Interviewer: How does a minibinder grip a surface where small hydrophobic patches lie among acidic side chains? That is the problem this site poses, on a bacterial PIN domain-containing protein.

The target is: MFDLSKYDGSAGFLVDTNVWIDCMDPDSRWHVWSVDQLQICSEQAPLHVNLVIYTELLIPGPDIDALDAMLDVYDTLRSPLPWSCAGLAAQAFLSYRQSGGTRLVPLPDFYIGAHAAAANLSVLSRDLRPYRSHFPRLRCIGPGAEGGPGAP

The starting binder is: MFADIERFFRETGASDRVVEVFRRFKDRFAGVGESAITMEDLFAFLASLLSVVRDELEDTGSEAVLEFGRKLKKFFRYLFRNARPFGLDPR

In silico complex, binder last:
Amino acid sequence: MFDLSKYDGSAGFLVDTNVWIDCMDPDSRWHVWSVDQLQICSEQAPLHVNLVIYTELLIPGPDIDALDAMLDVYDTLRSPLPWSCAGLAAQAFLSYRQSGGTRLVPLPDFYIGAHAAAANLSVLSRDLRPYRSHFPRLRCIGPGAEGGPGAP
Amino acid sequence: MFADIERFFRETGASDRVVEVFRRFKDRFAGVGESAITMEDLFAFLASLLSVVRDELEDTGSEAVLEFGRKLKKFFRYLFRNARPFGLDPR
Repeated sequence: MFDLSKYDGSAGFLVDTNVWIDCMDPDSRWHVWSVDQLQICSEQAPLHVNLVIYTELLIPGPDIDALDAMLDVYDTLRSPLPWSCAGLAAQAFLSYRQSGGTRLVPLPDFYIGAHAAAANLSVLSRDLRPYRSHFPRLRCIGPGAEGGPGAP
Repeated sequence: MFADIERFFRETGASDRVVEVFRRFKDRFAGVGESAITMEDLFAFLASLLSVVRDELEDTGSEAVLEFGRKLKKFFRYLFRNARPFGLDPR
């Protein structure tokens, strides 16, 4: 269990891979939602990606210059994971296994959630399940009314 | 879409190098039309435009070039939002 005593998610938005993928795909049922959320969130606070998210964005194989241009159009910050993410991610992974999780190594979403917690960032994602499961106090923005465990 | 881009470049005073990138982009679709443009084509076009703007900013340090770059990013957010209304080819 990680400590969120000073956390309110106000420093910016760590934007998960699936939002960027859907932004790049006009046939995705989430295309318009993703474009709209990127715009809305960017008007409130800076958007961020980290090395884990950027790595995942490279896997589908977009042209790297095009990927970088997409991030640049939203003035997206490329933020290093703070070293404190290690402890937070490890704690979340141990909790995951104690709840019956079967994965043998930490998933990217543990590092993404840990980064957001450590850097006081909200998470923007189409799929909030990993973050709710492992980081229940994290501020999350997703489809519908699901902004986190007490979403409005 | 090309008409929107032409109007934007005219209104913002795009440099000759920026206009040339657009001319080459248009030429690639002259035989097939705007409906053949994909999102990847649009991002590659944006990448080329941003590369020119970056070079011009490094060469001149001009506030006008910096401001053009900001306006260009805002304009492309509009294009992304309107990808389906523009009829862009889904790859």

Designer: It has to cover those patches while accommodating the charges. Every structure and binding outcome here is a prediction, with no affinity measurements behind it. Mutations are always in the binder, and each candidate is compared with the parent sequence, the best design so far.

Interviewer: Binder E40 hydrogen-bonds to the backbone of target D63, and F76 grazes target V73. Does E40->P + F76->I weaken the interaction?

Designer: No, the predicted interaction is essentially unaffected. Proline loses the hydrogen bond, while isoleucine settles against target V73, so loss and gain may cancel. The parent sequence stays.

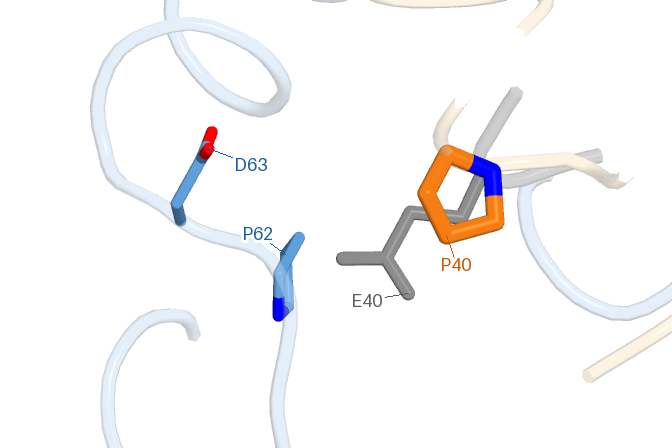
E40->P near target P62 and D63, with the old side chain gray, the new one orange and target residues blue. Here and below, any dashes link polar atoms that lie close in one sampled model; the discussion ignores those that don't recur across predictions.

Interviewer: A47 touches target D65, while K73 lies against target V73 and pairs with its D75. Should A47->V + K73->H bind worse?

Designer: Yes, it is predicted to bind worse. Valine keeps alanine's contact, but histidine replaces the salt bridge with hydrogen bonds to target D75 and the D72 backbone. Losing the positive charge may be the cost.

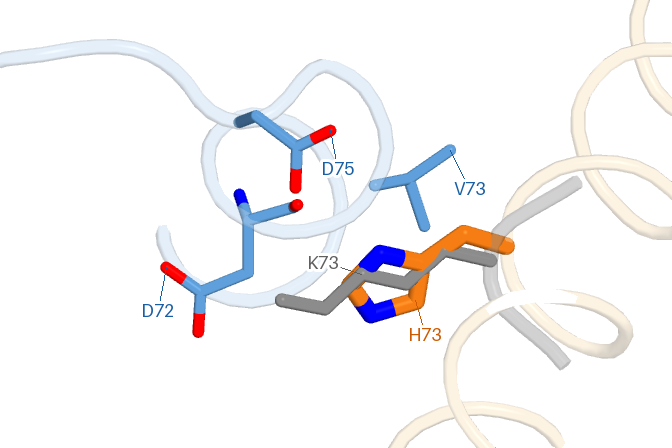
K73->H near target D72, V73 and D75.

Interviewer: R77 bonds to the target's V73 backbone and touches its Y74; R84 brushes target P26. Does R77->L + R84->M hold on as well?

Designer: No, it is expected to hold on far less well. No reliable bound arrangement emerges, so contacts cannot explain it. Removing two positive charges facing an acidic surface is a plausible cause.

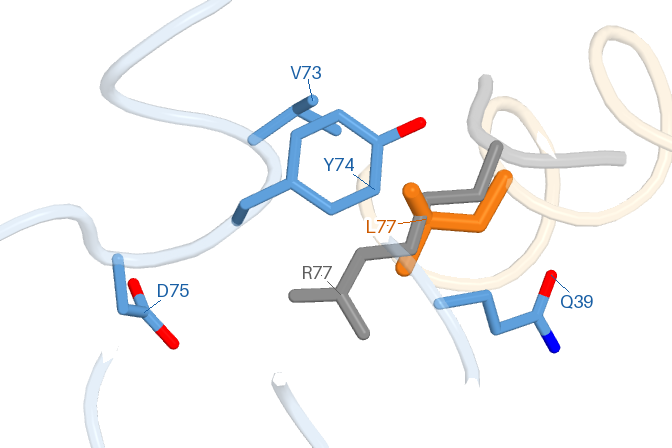
R77->L near target V73, Y74 and D75.

Interviewer: A44 only just reaches target A66, and P85 has no lasting contact. Should we expect A44->L + P85->K to improve the binder?

Designer: Yes, a large improvement is expected, and this becomes the parent sequence. Leucine spreads across target D63, D65 and A66, while lysine finds no steady partner. Better filling probably helps, though the added charge may contribute too.

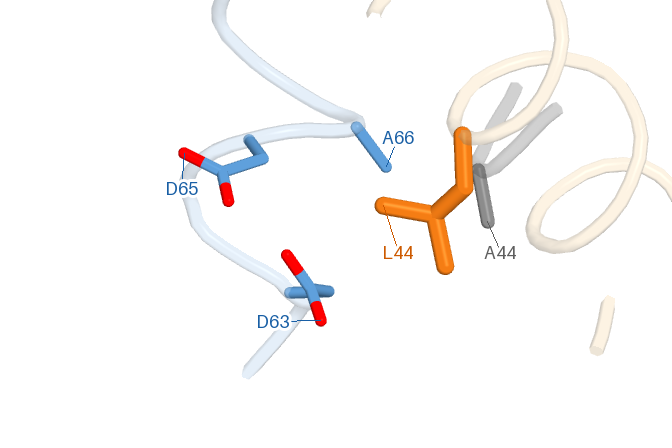
A44->L near target D63, D65 and A66.

Interviewer: M39 rests on target M24 and P26, and K73 still pairs with target D75. Does M39->F + K73->F weaken the interaction?

Designer: Yes, the modelled interaction weakens greatly. Binder F39 adds target H31, while F73 shifts to the target's Q39, E43 and Y74. The extra aromatic contact apparently cannot repay the lost salt bridge and disturbed packing nearby.

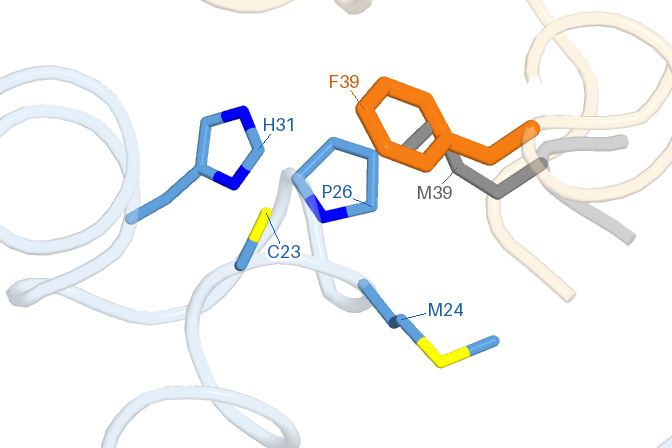
M39->F near target M24, P26 and H31.

Interviewer: In the binder's loops, I37 has no steady contact and D89 sits near target D27. Should I37->V + D89->K bind worse?

Designer: No, it is predicted to bind better, and both mutations carry forward. Lysine forms a salt bridge with target D27, while valine stays off the interface. Turning repulsion into attraction is the likeliest explanation, although neither mutation appears alone.

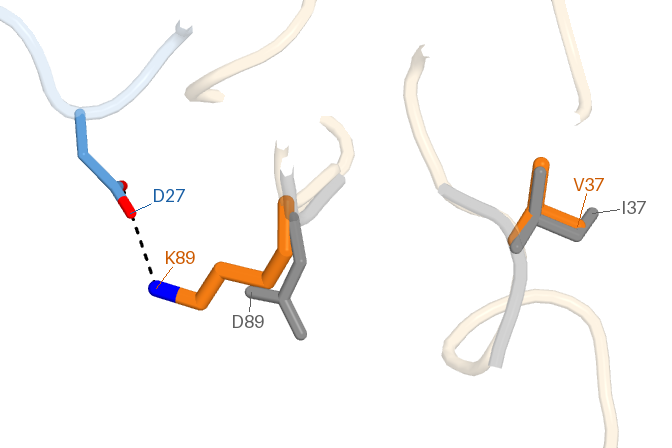
D89->K + I37->V, shown with target D27.

Interviewer: R81 touches target V35 and pairs with its D36; R91 bonds to the target backbone at P60 and G61. Does R81->K + R91->L hold on as well?

Designer: No, its computed hold is weaker. Lysine keeps both contacts, but leucine trades the backbone bonds for contact with target M24, and binder K89 loses its bridge. The loop may need those polar anchors.

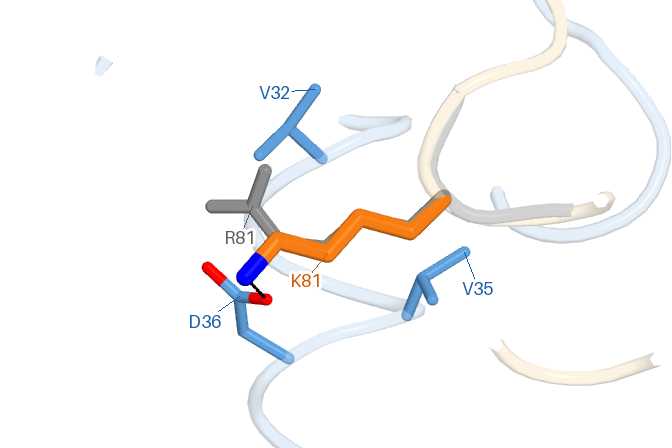
R81->K near target V32, V35 and D36.

Interviewer: E40 bonds to target D63, and A83 sits on target P26. Would E40->H + A83->V improve the binder?

Designer: No, expect a decline. Histidine touches target D63 without the hydrogen bond, valine adds target H31, and binder K89's bridge disappears. Extra bulk at position 83 might displace the neighboring loop.

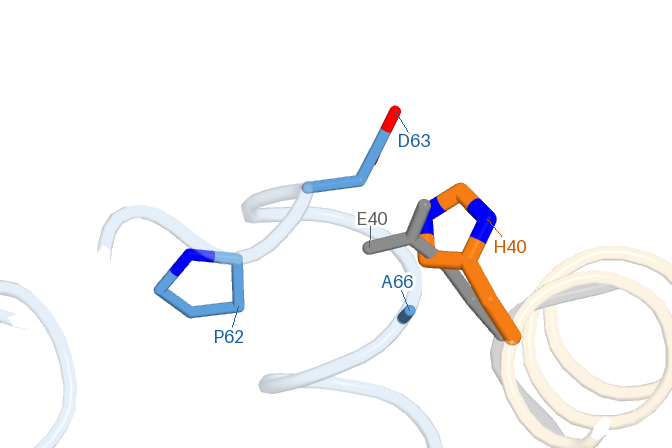
E40->H near target P62, D63 and A66.

Interviewer: M39 covers target M24 and P26, while K73 and R81 pair with target D75 and D36. Does M39->R + K73->R + R81->E weaken the interaction?

Designer: Yes, severely in the prediction, which offers no dependable complex to inspect. I suspect the charge placed on a hydrophobic patch, and the glutamate facing target D36.

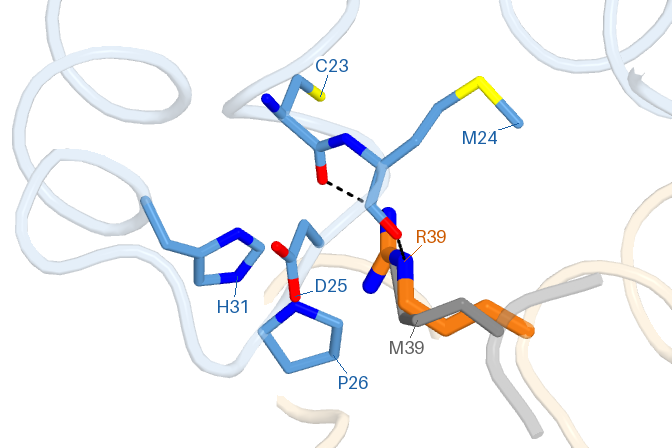
M39->R near target M24, D25 and P26.

Interviewer: E40 and L44 both meet target D63, and the leucine also covers its D65 and A66. Should E40->K + L44->E bind worse?

Designer: Yes, predicted binding falls below the parent sequence's. Lysine finds no stable partner, and glutamate gives up leucine's packing while approaching target D63, which probably repels it.

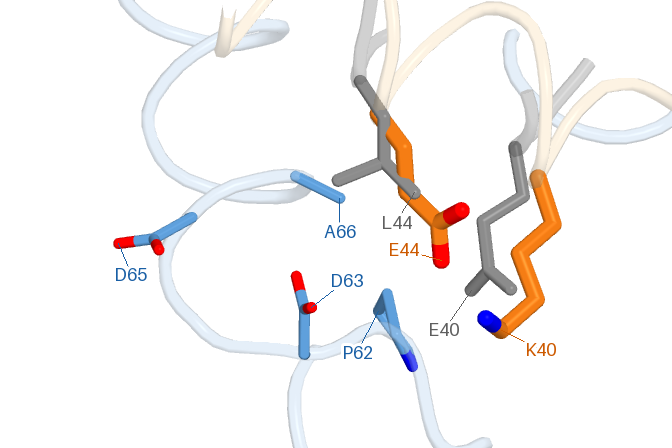
E40->K + L44->E near target D63, D65 and A66.

Interviewer: M39 and A83 share target P26, while L44 covers the patch around target A66. Does M39->F + L44->R + A83->S hold on as well?

Designer: No, its modelled hold is far weaker. Phenylalanine and serine both reach target H31, and arginine pairs with target D63, but leucine's broad contact and binder K89's bridge go. Phenylalanine at 39 again accompanies a large decline, which suggests a poor fit without proving it.

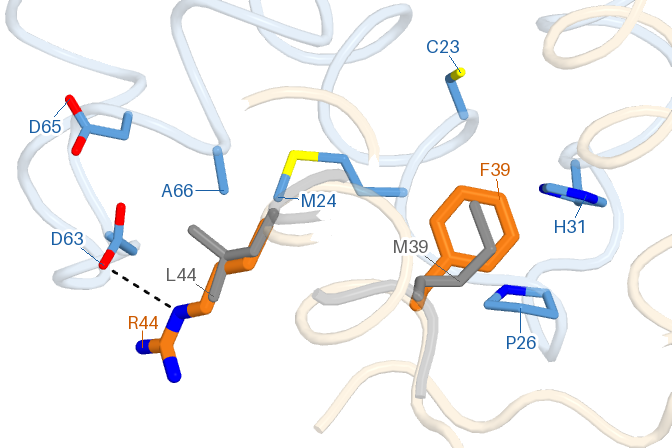
M39->F + L44->R near target M24, P26, H31 and D63.

Interviewer: With M39 on target M24 and P26, and K73 on target V73 and D75, should M39->W + K73->I bring improvement?

Designer: No, expect a steep decline. Tryptophan leaves target P26 and reaches its P62, A66, L67 and M70, while isoleucine loses the salt bridge. Several helix 3 contacts rearrange, perhaps to accommodate the large ring.

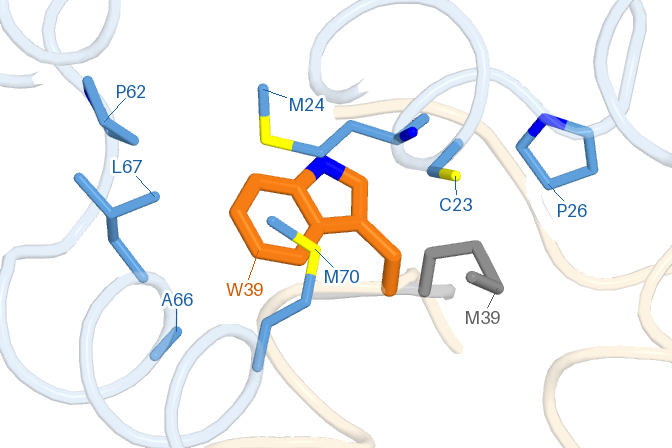
M39->W near target M24, P62, A66, L67 and M70.

Interviewer: F43 contacts target M24, A66 and M70, and L46 contacts target A69 and V73. Does F43->Y + L46->M weaken the interaction?

Designer: No, computed binding hardly changes, and the parent sequence stays. Tyrosine exchanges target A66 for V73, which methionine also touches. This patch seems to accept more than one packing arrangement.

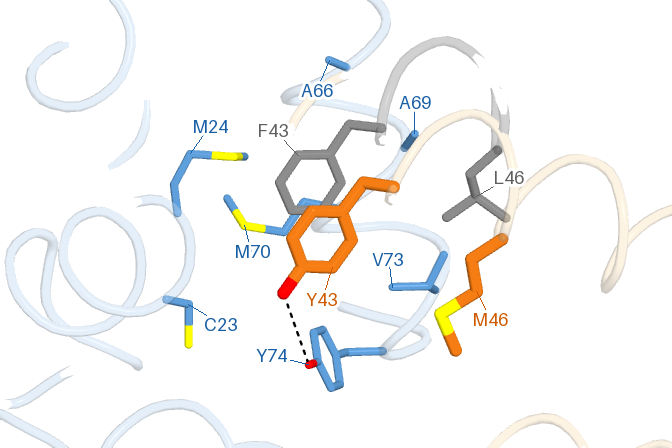
F43->Y + L46->M near target M24, A69, M70 and V73.

Interviewer: L50 skims target D72, and R84 now bonds to the target backbone at P26 and S28. Should L50->Y + R84->W bind worse?

Designer: Yes, worse binding is predicted. Tyrosine reaches target V73 and tryptophan leans on target P26, but arginine's hydrogen bonds vanish. That target loop probably suits a flexible hydrogen-bond donor better than a bulky ring.

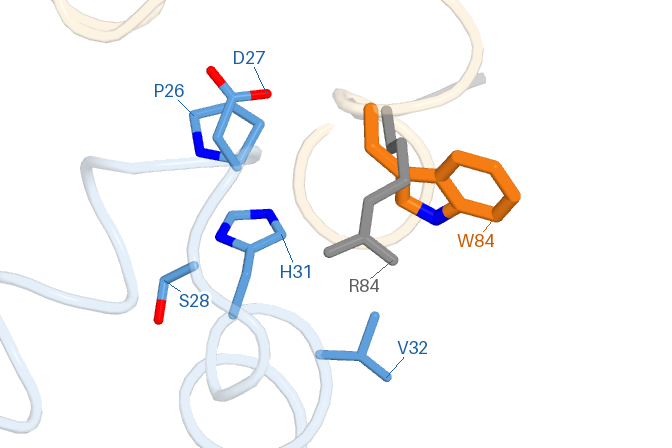
R84->W near target P26, D27 and S28.

Interviewer: L46 lies on target A69 and V73, with L50 just reaching target D72. Does L46->I + L50->A hold on as well?

Designer: No, it is expected to hold on less well. Isoleucine only grazes target V73, alanine makes no steady contact, and binder A47 and K73 lose some packing. The pair may unsettle this edge, though the contacts do not identify a culprit.

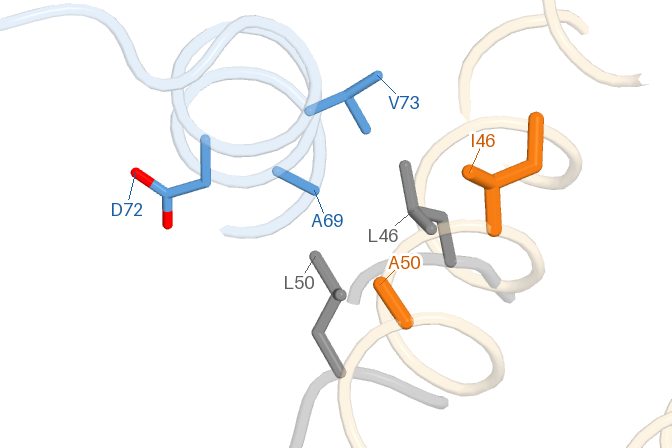
L46->I + L50->A near target A69, D72 and V73.

Interviewer: Neither V19 nor S48 steadily touches the target. Would V19->L + S48->A improve the binder?

Designer: No, expect no meaningful change. Both replacements also stay clear of the target, presumably why they matter little. Neither is kept.

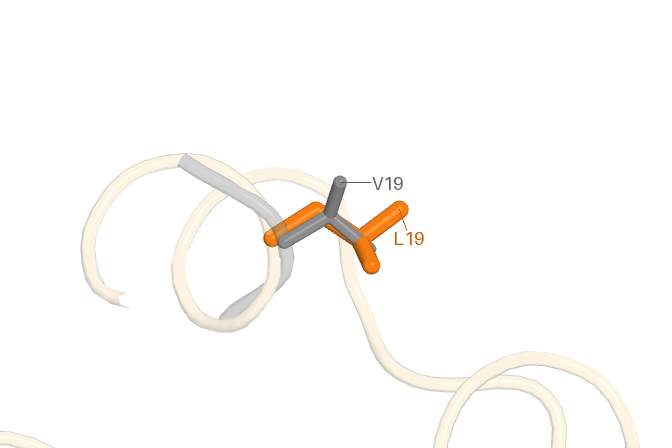
V19->L, with no target residue close enough to draw.

Interviewer: L46 meets target A69 and V73, and D59 has no target partner. F80 touches target V73 and bonds through its own backbone to target H31. Does L46->A + D59->E + F80->V weaken the interaction?

Designer: No, the predicted interaction tightens, making this candidate the parent sequence. Alanine scarcely reaches the target, glutamate stays away, and valine keeps the backbone bond. Binder F43 gains target A69, while binder F76 and R77 close onto target V73. Smaller side chains may let their neighbors settle in, but no single mutation can take the credit.

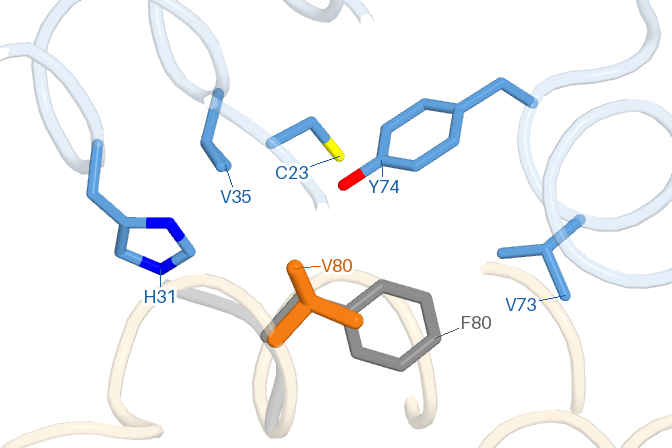
F80->V near target H31, V35, V73 and Y74.

Interviewer: L44 covers target D63, D65 and A66, while R77 engages target V73 and Y74 and now pairs with its D75. Should L44->R + R77->N bind worse?

Designer: No, predicted binding is about the same, so the parent sequence stays. Arginine pairs with target D63 and still touches its A66, while asparagine hydrogen-bonds to target Q39. The new polar contacts may offset those lost.

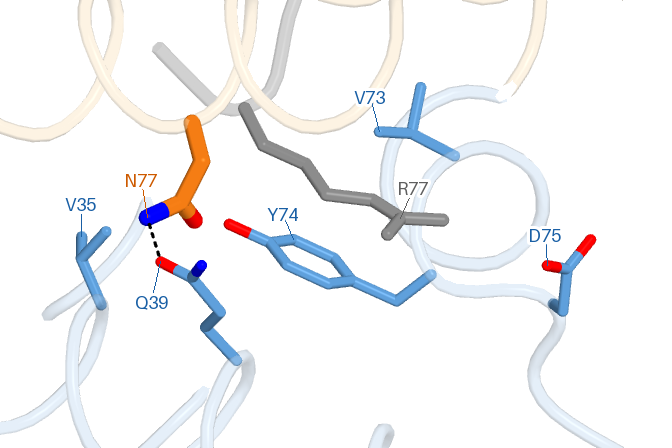
R77->N near target Q39, V73, Y74 and D75.

Interviewer: Which candidate is best overall?

Designer: The one carrying I37->V + A44->L + L46->A + D59->E + F80->V + P85->K + D89->K. It is predicted to bind far better than the start, with a confidently modelled interface.

Its sequence is: MFADIERFFRETGASDRVVEVFRRFKDRFAGVGESAVTMEDLFLFAASLLSVVRDELEETGSEAVLEFGRKLKKFFRYLVRNARKFGLKPR

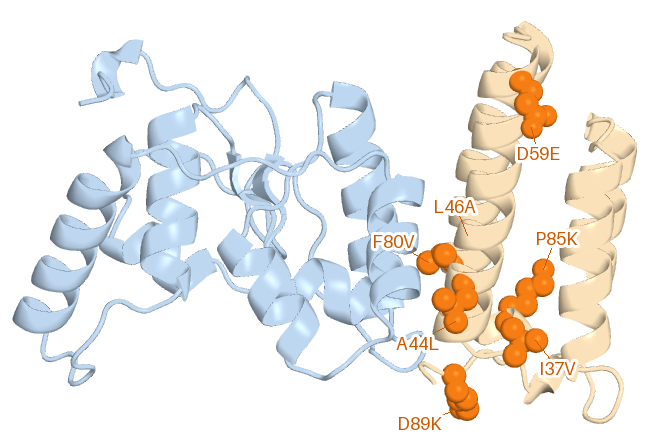
The final complex, with the target pale blue, the binder pale orange and side chains that differ from the start as orange spheres.

Interviewer: What does this target want from a binder?

Designer: The predictions favor hydrophobic packing from helix 3: flexible methionine at 39 against target M24 and P26, an aromatic ring at 43 against target M70, and leucine at 44 over target A66. Arginine at 44 is tolerated in one combination. Small residues suit 46 and 80 when introduced together, and alanine suits 83.

Around that core, they favor positive charges and hydrogen-bond donors. Binder K73 and R77 face target D75, R81 faces target D36, and K89 faces target D27, while binder R84 and R91 hold the backbone of the target's loops.

They disfavor candidates with aromatic or charged residues at 39, acids at 44, 81 or 89, or replacements for K73, R84 or R91. Because the mutations come in groups, each positional preference remains an inference.